The binder covers a patch of beta-galactosidase from Rubinisphaera where several β-strands and an adjoining loop present aromatic, aliphatic and charged side chains. The target chain shown may be a single domain of the enzyme, and the binder is a 116-residue nanobody.

Target sequence: MTDSNVHRIRLAGPWEFSGVFEPVFPLHICEEWRRIKLPATWQECSEGESGCAFFRRSFNKPTNLTNETIRLVIPATRCTGEVRLNEEVLGAVTGDEPQQFLIAELQPRNLLTIRLYGRMEDQPAGLSTPVVLELVDHE

Starting binder sequence: EVQLQASGGGLVQAGGSLRLSCAASRSLSDFFIMGWYRQAPGKQRELVASILIFGITFYPDSVKGRFAISRDNAENTVYLQMNSLKPEDTAVYYCNTQDYDFRSFWGQGTQVTVSS

The two are predicted to dock like this:
């Protein structure tokens, strides 16, 4: 069994970001999305503060899919959070290790949202290595 | 459209307890943060408790250990349990939710009066 049956698509580059960090968090919530390039460290997103960081990105359904298992892979964030695709919750972010989230169905155009809560005492990493879409071919 | 209905306020003696309720017209899963704020006459509105969709809670020092926020997803309701009430807790209490597009929704206030 080799890695040749897993095709990986990096969801790098431009994402939209909205964050609110101490001392403003949780008193006020940021209302605007701005561009951010992922991967990015928690320090780059938050200026080194505890708080919430929300990331979203659109992507098109990959062409030529047949019967592949589709999963989203995120790095070990050292945050707690949630991953959502097209308004459906894929699962919770536990943060201790890289995580995979099974995707049952893609739309022609997809909106991926990752919401993180990081405490500086936990040394949060954020999305510091690429978020990856894996297409796993089964024989 | 989100409607929030706060209730449970009233007059209580110092040292007493009250539970506030905030019923939402939509599923609580539509909101990433829910909270309770209060405003006494002549004062700015202040946060007294919040809960993230993830279950993590926040309290300012003035109420920590006395107030507890919780939610019931089946009833679409957020609660604030207030114990060991003090006269300085007298205020109008408002519930607030914020959705994933960062729009805020506020309930009507409910008056809490703590007599000495």
């Amino acid at each position: 069994m080799t890695d040749s049956n897993v095709h990986r698509i990096r969801l790098a580059g431009p994402w939209e970001f909205s964050g609110v960090f101490e001392p403003v968090f949780p008193l006020h919530i940021c209302e605007e999305w701005r561009r951010i390039k992922l991967p990015a460290t928690w320090q780059e997103c938050s200026e080194g503060e505890s708080g919430c960081a929300f990331f979203r990105r659109s992507f098109n359904k990959p062409t030529n899919l047949t019967n592949e298992t589709i999963r989203l892979v995120i790095p070990a964030t050292r945050c707690t959070g949630e991953v959502r695709l097209n308004e459906e919750v894929l699962g919770a972010v536990t943060g201790d290790e890289p995580q995979q989230f099974l995707i049952a169905e893609l739309q022609p155009r997809n909106l991926l949202t990752i919401r993180l809560y990081g405490r500086m005492e936990d040394q949060p990493a954020g999305l510091s290595t690429p978020v990856v879409l894996e297409l796993v071919d089964h024989e | 459209e989100v409607q929030l209905q706060a209730s449970g306020g009233g007059l209580v003696q110092a040292g007493g307890s009250l539970r506030l309720s905030c019923a939402a017209s939509r599923s609580l899963s539509d909101f990433f943060i829910m909270g309770w704020y209060r405003q006494a006459p002549g004062k700015q509105r202040e946060l007294v408790a919040s809960i993230l969709i993830f279950g993590i809670t926040f309290y300012p020092d003035s109420v920590k250990g006395r107030f507890a926020i919780s939610r019931d997803n089946a009833e679409n309701t957020v609660y604030l349990q207030m114990n060991s009430l003090k006269p300085e807790d007298t205020a109008v209490y408002y519930c607030n939710t914020q959705d994933y597009d960062f729009r805020s929704f506020w309930g009507q206030g409910t008056q809490v009066t703590v007599s000495s």

Every structure here, like every gain or loss in binding, is a computed estimate rather than a measurement. Residues are numbered sequentially along each chain, not by an antibody scheme. Each round makes one or two swaps in the incumbent, the best binder so far.

Introduced into the starting binder in round 1, I53→E and F54→Y produce a predicted loss in binding. Both make CDR2 more polar, but neither design is placed reliably on the target, so contacts cannot explain the loss. The starting binder remains the incumbent.

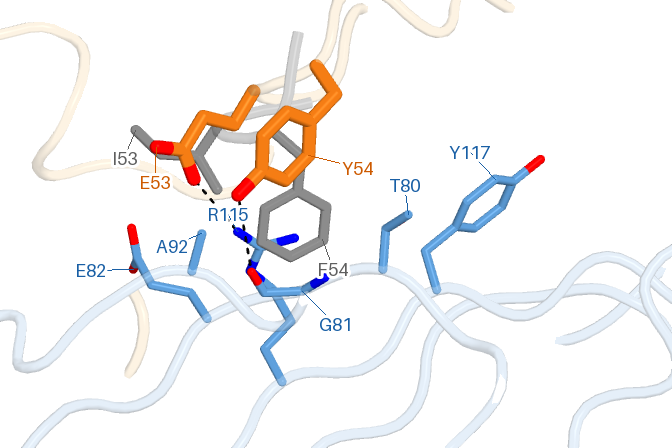
Binder swaps I53→E and F54→Y, with old side chains in gray, new ones in orange and target residues, including G81, E82, R115 and Y117, in blue. Throughout, dashed lines are the polar contacts of just the one model drawn; the text counts only contacts that most of the models share.

Round 2 considers F58→Q and F102→E. Relative to the incumbent, predicted affinity is lowered. Aromatic rings in CDR2 and CDR3 give way to polar side chains, but the binding mode remains uncertain and the two effects cannot be separated. Neither swap is kept.

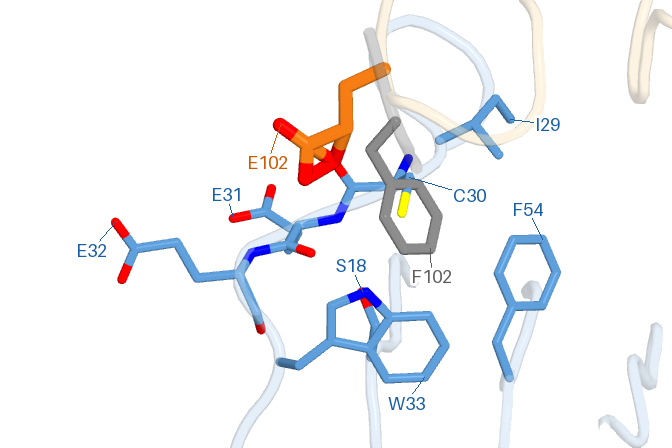
Binder swap F102→E with target S18, I29 through W33, and F54.

For F32→Y and F58→A in round 3, the computed verdict is stabilizing for binding. A well-defined complex now emerges. In CDR1, Y32 lies against target F54 and hydrogen-bonds to the backbone of target C30, an interaction that a phenylalanine side chain cannot offer. In CDR2, the small A58 meets target P26. Either swap may be responsible, and both are carried forward.

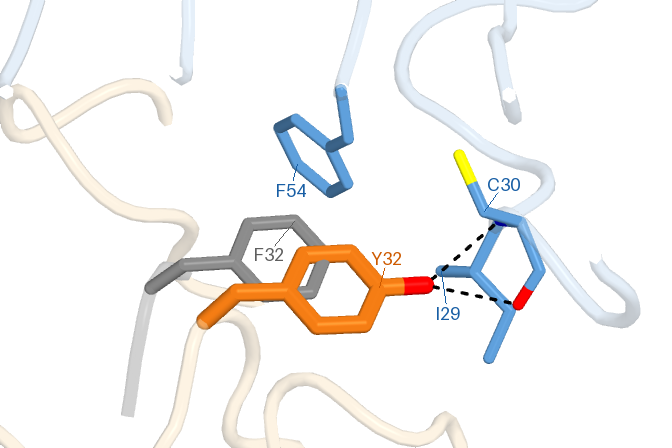
Binder swap F32→Y with target I29, C30 and F54.

In round 4, I56→H with F102→A seems to hurt predicted binding severely. In the incumbent, I56 of CDR2 contacts target F25 and Y117, while F102 spreads across target S18, C30 through W33, and F54. The variant has no dependable placement, plausibly because it gives up hydrophobic surface at both sites, and it is discarded.

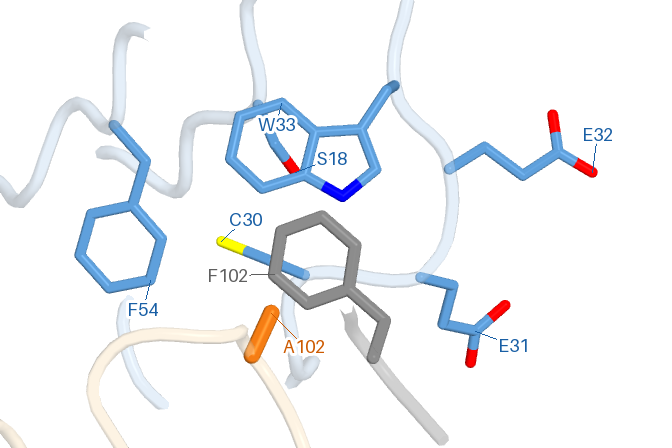
Binder swap F102→A with target S18, C30 through W33, and F54.

With I33→V installed in round 5, the nanobody is expected to be a superior binder. This CDR1 residue touches target I29 before and after shortening. Binder Y32 also reaches I29 now, while binder F102 loses target F54. The smaller side chain may let neighbouring residues settle differently, and V33 joins the incumbent.

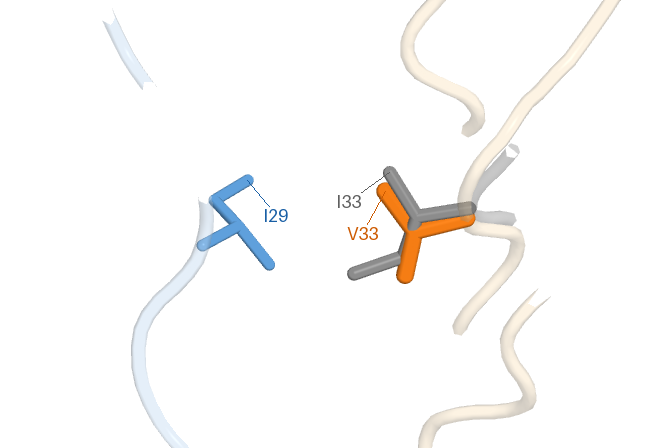
Binder swap I33→V with target I29.

Introduced in round 6, L52→N and I53→R produce a large predicted loss in binding. The original CDR2 residues only graze the target, L52 at F25 and I53 at E82, yet the more polar variant cannot be positioned with confidence. Such marginal contacts do not account for the size of the loss. The incumbent stands.

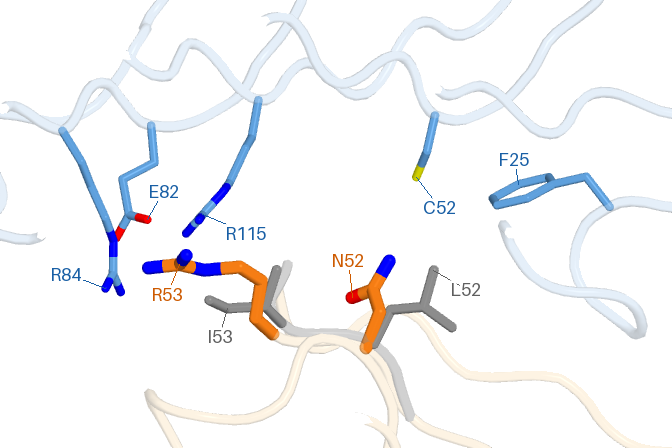
Binder swaps L52→N and I53→R, laid onto the earlier design's pose, with target F25, C52, E82, R84 and R115.

Round 7 considers Q98→R and Y100→F, which together raise predicted affinity. In CDR3, R98 retains the contact that glutamine makes with target I29. F100 keeps a backbone hydrogen bond to target W33 and contacts with target F54 and R115, and now also rests against W33, which may suit a less polar ring. Binder S29 gains a backbone hydrogen bond to target R115, while binder V33 and A58 lose target I29 and L27, respectively. Both swaps are kept, with their separate contributions unresolved.

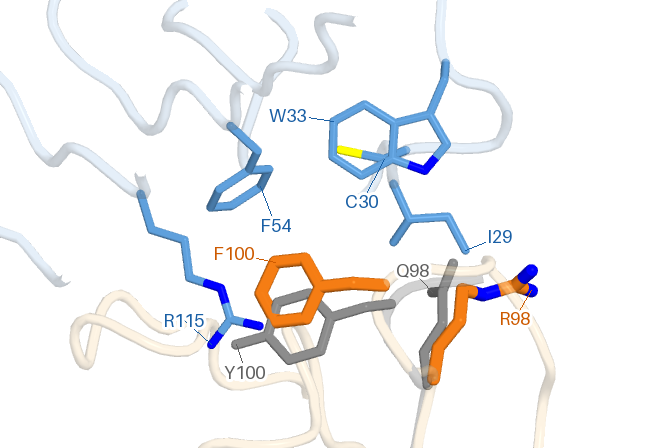
Binder swaps Q98→R and Y100→F with target I29, C30, W33, F54 and R115.

For F102→Y in round 8, the computed verdict is destabilizing for binding. Tyrosine preserves the ring's contacts with target C30 through W33 and adds a hydrogen bond to target S18, so the contacts alone do not explain the decline. Removing water from the hydroxyl may cost more than the new bond returns. F102 stays.

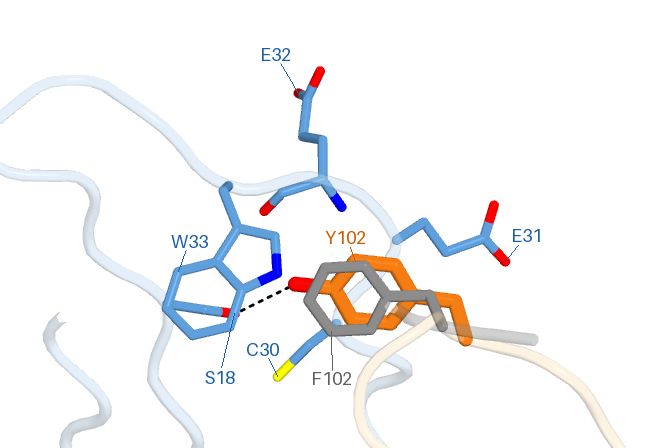
Binder swap F102→Y with target S18 and C30 through W33.

In round 9, A58→F seems to hurt modelled binding greatly. Alanine has no persistent target contact at this stage, whereas the restored ring presses on target P26 and L27. Elsewhere, binder S29 loses its bond to target R115 and binder F100 its packing against target W33. Bulk here probably displaces the binder, which suggests that F58→A contributes to the gain in round 3. A58 is retained.

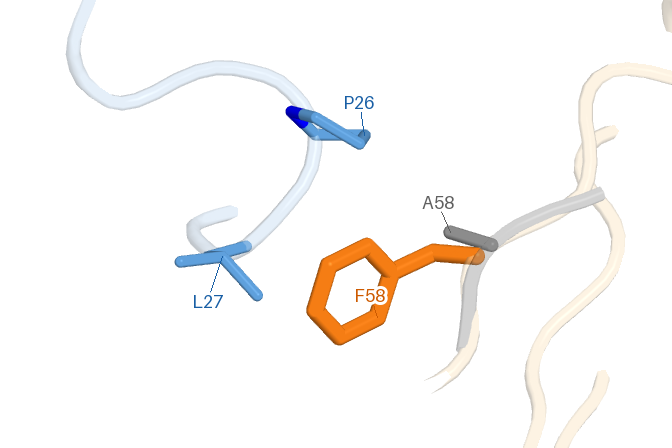
Binder swap A58→F, with the old binder laid onto the new pose, beside target P26 and L27.

With L52→G installed in round 10, the nanobody is expected to be a far inferior binder. Leucine only brushes target C52, and glycine makes no lasting contact. The bond from binder S29 to target R115 and the packing of binder F100 against target W33 again disappear. Leucine may support a CDR2 shape that flexible glycine cannot hold, and it stays.

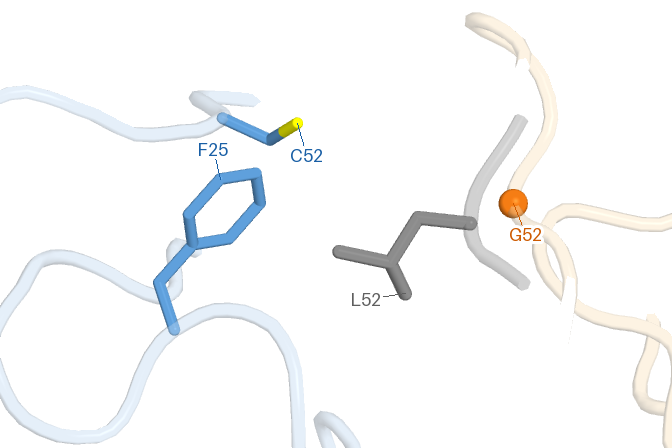
Binder swap L52→G with target F25 and C52.

Introduced in round 11, F102→L produces a large predicted loss in binding. Leucine reaches target E31 and E32 but gives up C30 and W33. Binder S29 also loses hydrogen bonds to target R84 and R115, and binder F100 no longer lies against target W33. Hydrophobicity without a broad, flat ring appears insufficient here, and the swap is dropped.

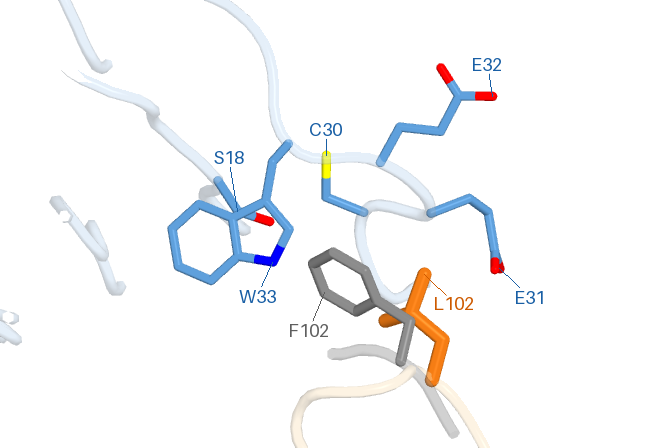
Binder swap F102→L with target S18 and C30 through W33.

Round 12 considers Y32→F and S50→L. Against the incumbent, predicted affinity is lowered. F32 contacts target I29 and F54 but lacks the hydrogen bond to the target C30 backbone. In CDR2, L50 reaches target L27, where serine has no stable contact. The missing hydroxyl is a plausible cause, although added bulk at position 50 could also matter. Neither swap is kept.

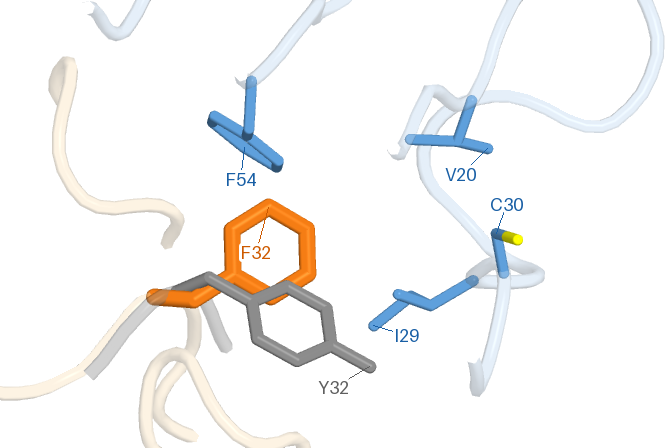
Binder swap Y32→F with target V20, I29, C30 and F54.

For F54→L and D101→H in round 13, the computed verdict is strongly destabilizing for binding. Binder F54 normally sits among target C52, G81, R115, L116 and Y117, and binder D101 forms a salt bridge with target R56. With both ring and negative charge removed, no reliable binding mode remains. Either loss could be decisive, and the incumbent is unchanged.

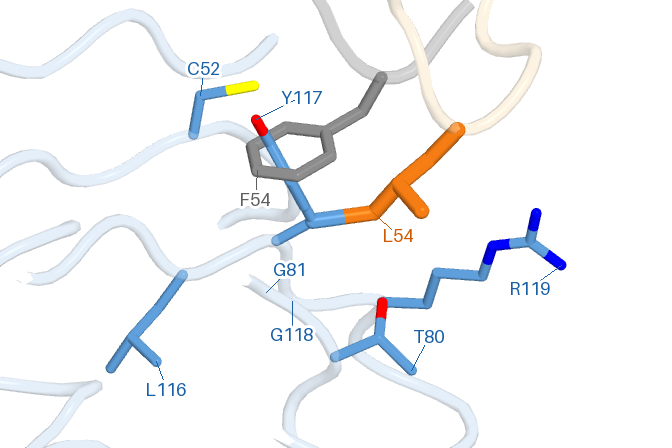
Binder swap F54→L with target residues including C52, G81, L116 and Y117.

In round 14, G55→D seems to help predicted binding. Neither residue at this CDR2 position engages the target consistently, but binder S50 gains a contact with target L27. The benefit may be indirect, perhaps through a less flexible loop. D55 is carried forward.

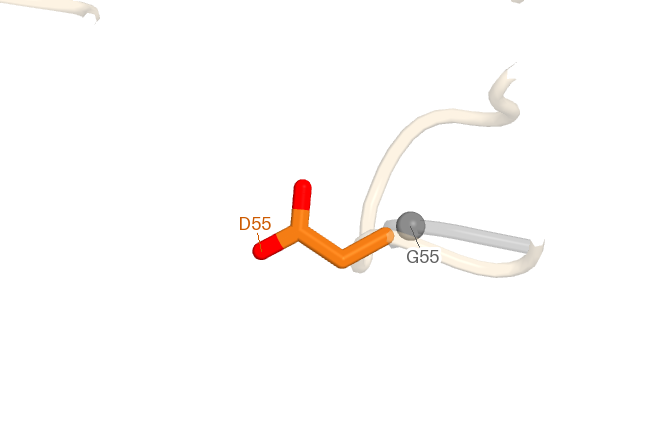
Binder swap G55→D, with no target residue near enough to be drawn.

With F102→M installed in round 15, the nanobody is expected to be a much poorer binder. Methionine keeps target E31 and W33 but misses C30 and E32. Binder R98 gains a salt bridge to target E31, while binder S50 and L52 both lose target L27. A flexible chain apparently covers this stretch less well than a ring does, and F102 remains.

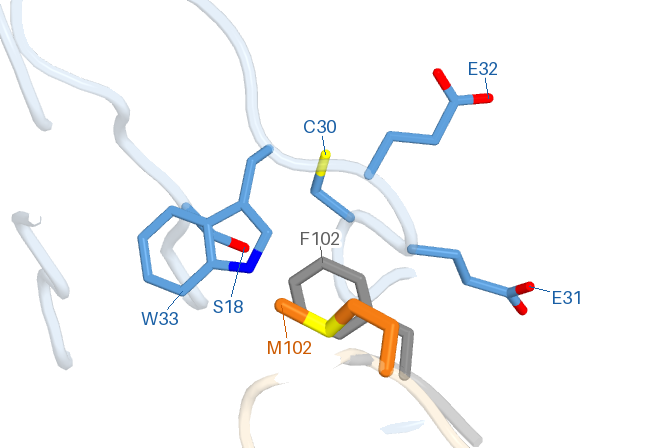
Binder swap F102→M with target S18 and C30 through W33.

Introduced in round 16, V33→L produces a predicted gain in binding. Valine lightly touches target L27, and leucine skims both L27 and I29. Its longer reach may suit this aliphatic patch, but these faint contacts explain little. Because the equally large isoleucine fares worse than valine in an earlier background, shape or context probably matters more than size. L33 enters the incumbent.

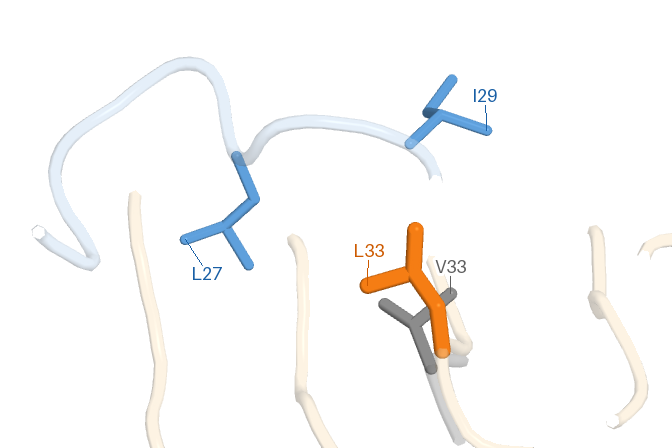
Binder swap V33→L with target L27 and I29.

Round 17 considers Y32→L, which lowers predicted affinity. Leucine retains target F54 but loses target V20 and C30, including the backbone hydrogen bond. Binder L33 and F102 settle against target I29, and binder R98 trades I29 for a salt bridge with target E31. These adjustments apparently fail to make up for the ring and hydroxyl, and Y32 stays.

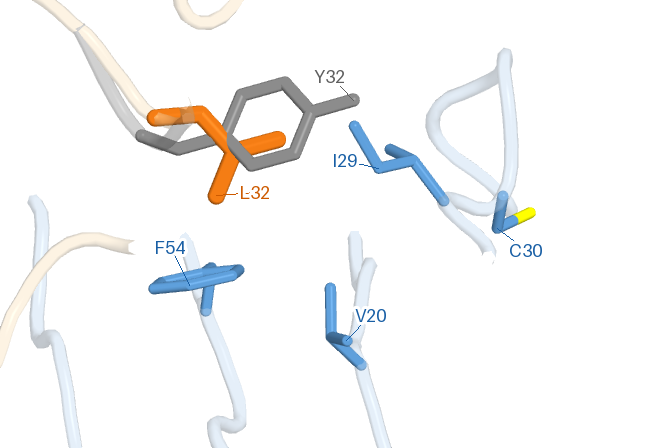
Binder swap Y32→L with target V20, I29, C30 and F54.

The best design overall is the round 16 incumbent, which differs from the start by F32→Y, I33→L, G55→D, F58→A, Q98→R and Y100→F. It is predicted to bind far better than the starting nanobody, through a confidently modelled interface.

Final binder sequence: EVQLQASGGGLVQAGGSLRLSCAASRSLSDFYLMGWYRQAPGKQRELVASILIFDITAYPDSVKGRFAISRDNAENTVYLQMNSLKPEDTAVYYCNTRDFDFRSFWGQGTQVTVSS

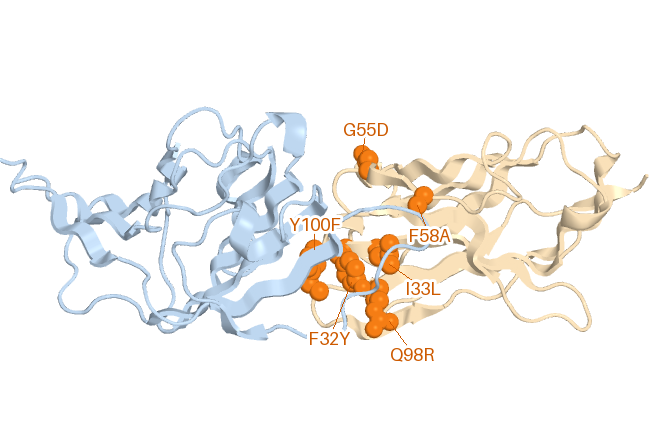
The final complex, with the target in pale blue, the binder in pale orange and side chains that differ from the start as orange spheres.

For this target, the predictions favor aromatic side chains supported by a few polar interactions. Binder F102 covers target S18 and C30 through W33, and it outperforms tyrosine and, by a wide margin, leucine and methionine. Binder Y32 combines contacts to target V20 and F54 with a hydrogen bond to the C30 backbone. Binder F100 meets target W33, F54 and R115, binder F54 occupies the site around target C52, G81 and Y117, and the acidic binder D101 pairs with target R56, although none of these three is tested alone.

Around this core, binder S29 and I53 engage target R115, while binder L47, S50, L52, I56, A58, P60 and R98 line the largely hydrophobic target loop from P23 to I29. The predictions prefer leucine at binder positions 33 and 52, aspartate over glycine at 55, and alanine over phenylalanine at 58. They disfavor removing the ring at 32 or 102, placing glycine at 52, and paired swaps that make hydrophobic CDR2 residues polar. An added hydrogen bond or salt bridge is not enough by itself to improve predicted binding, particularly when it comes at the expense of aromatic packing.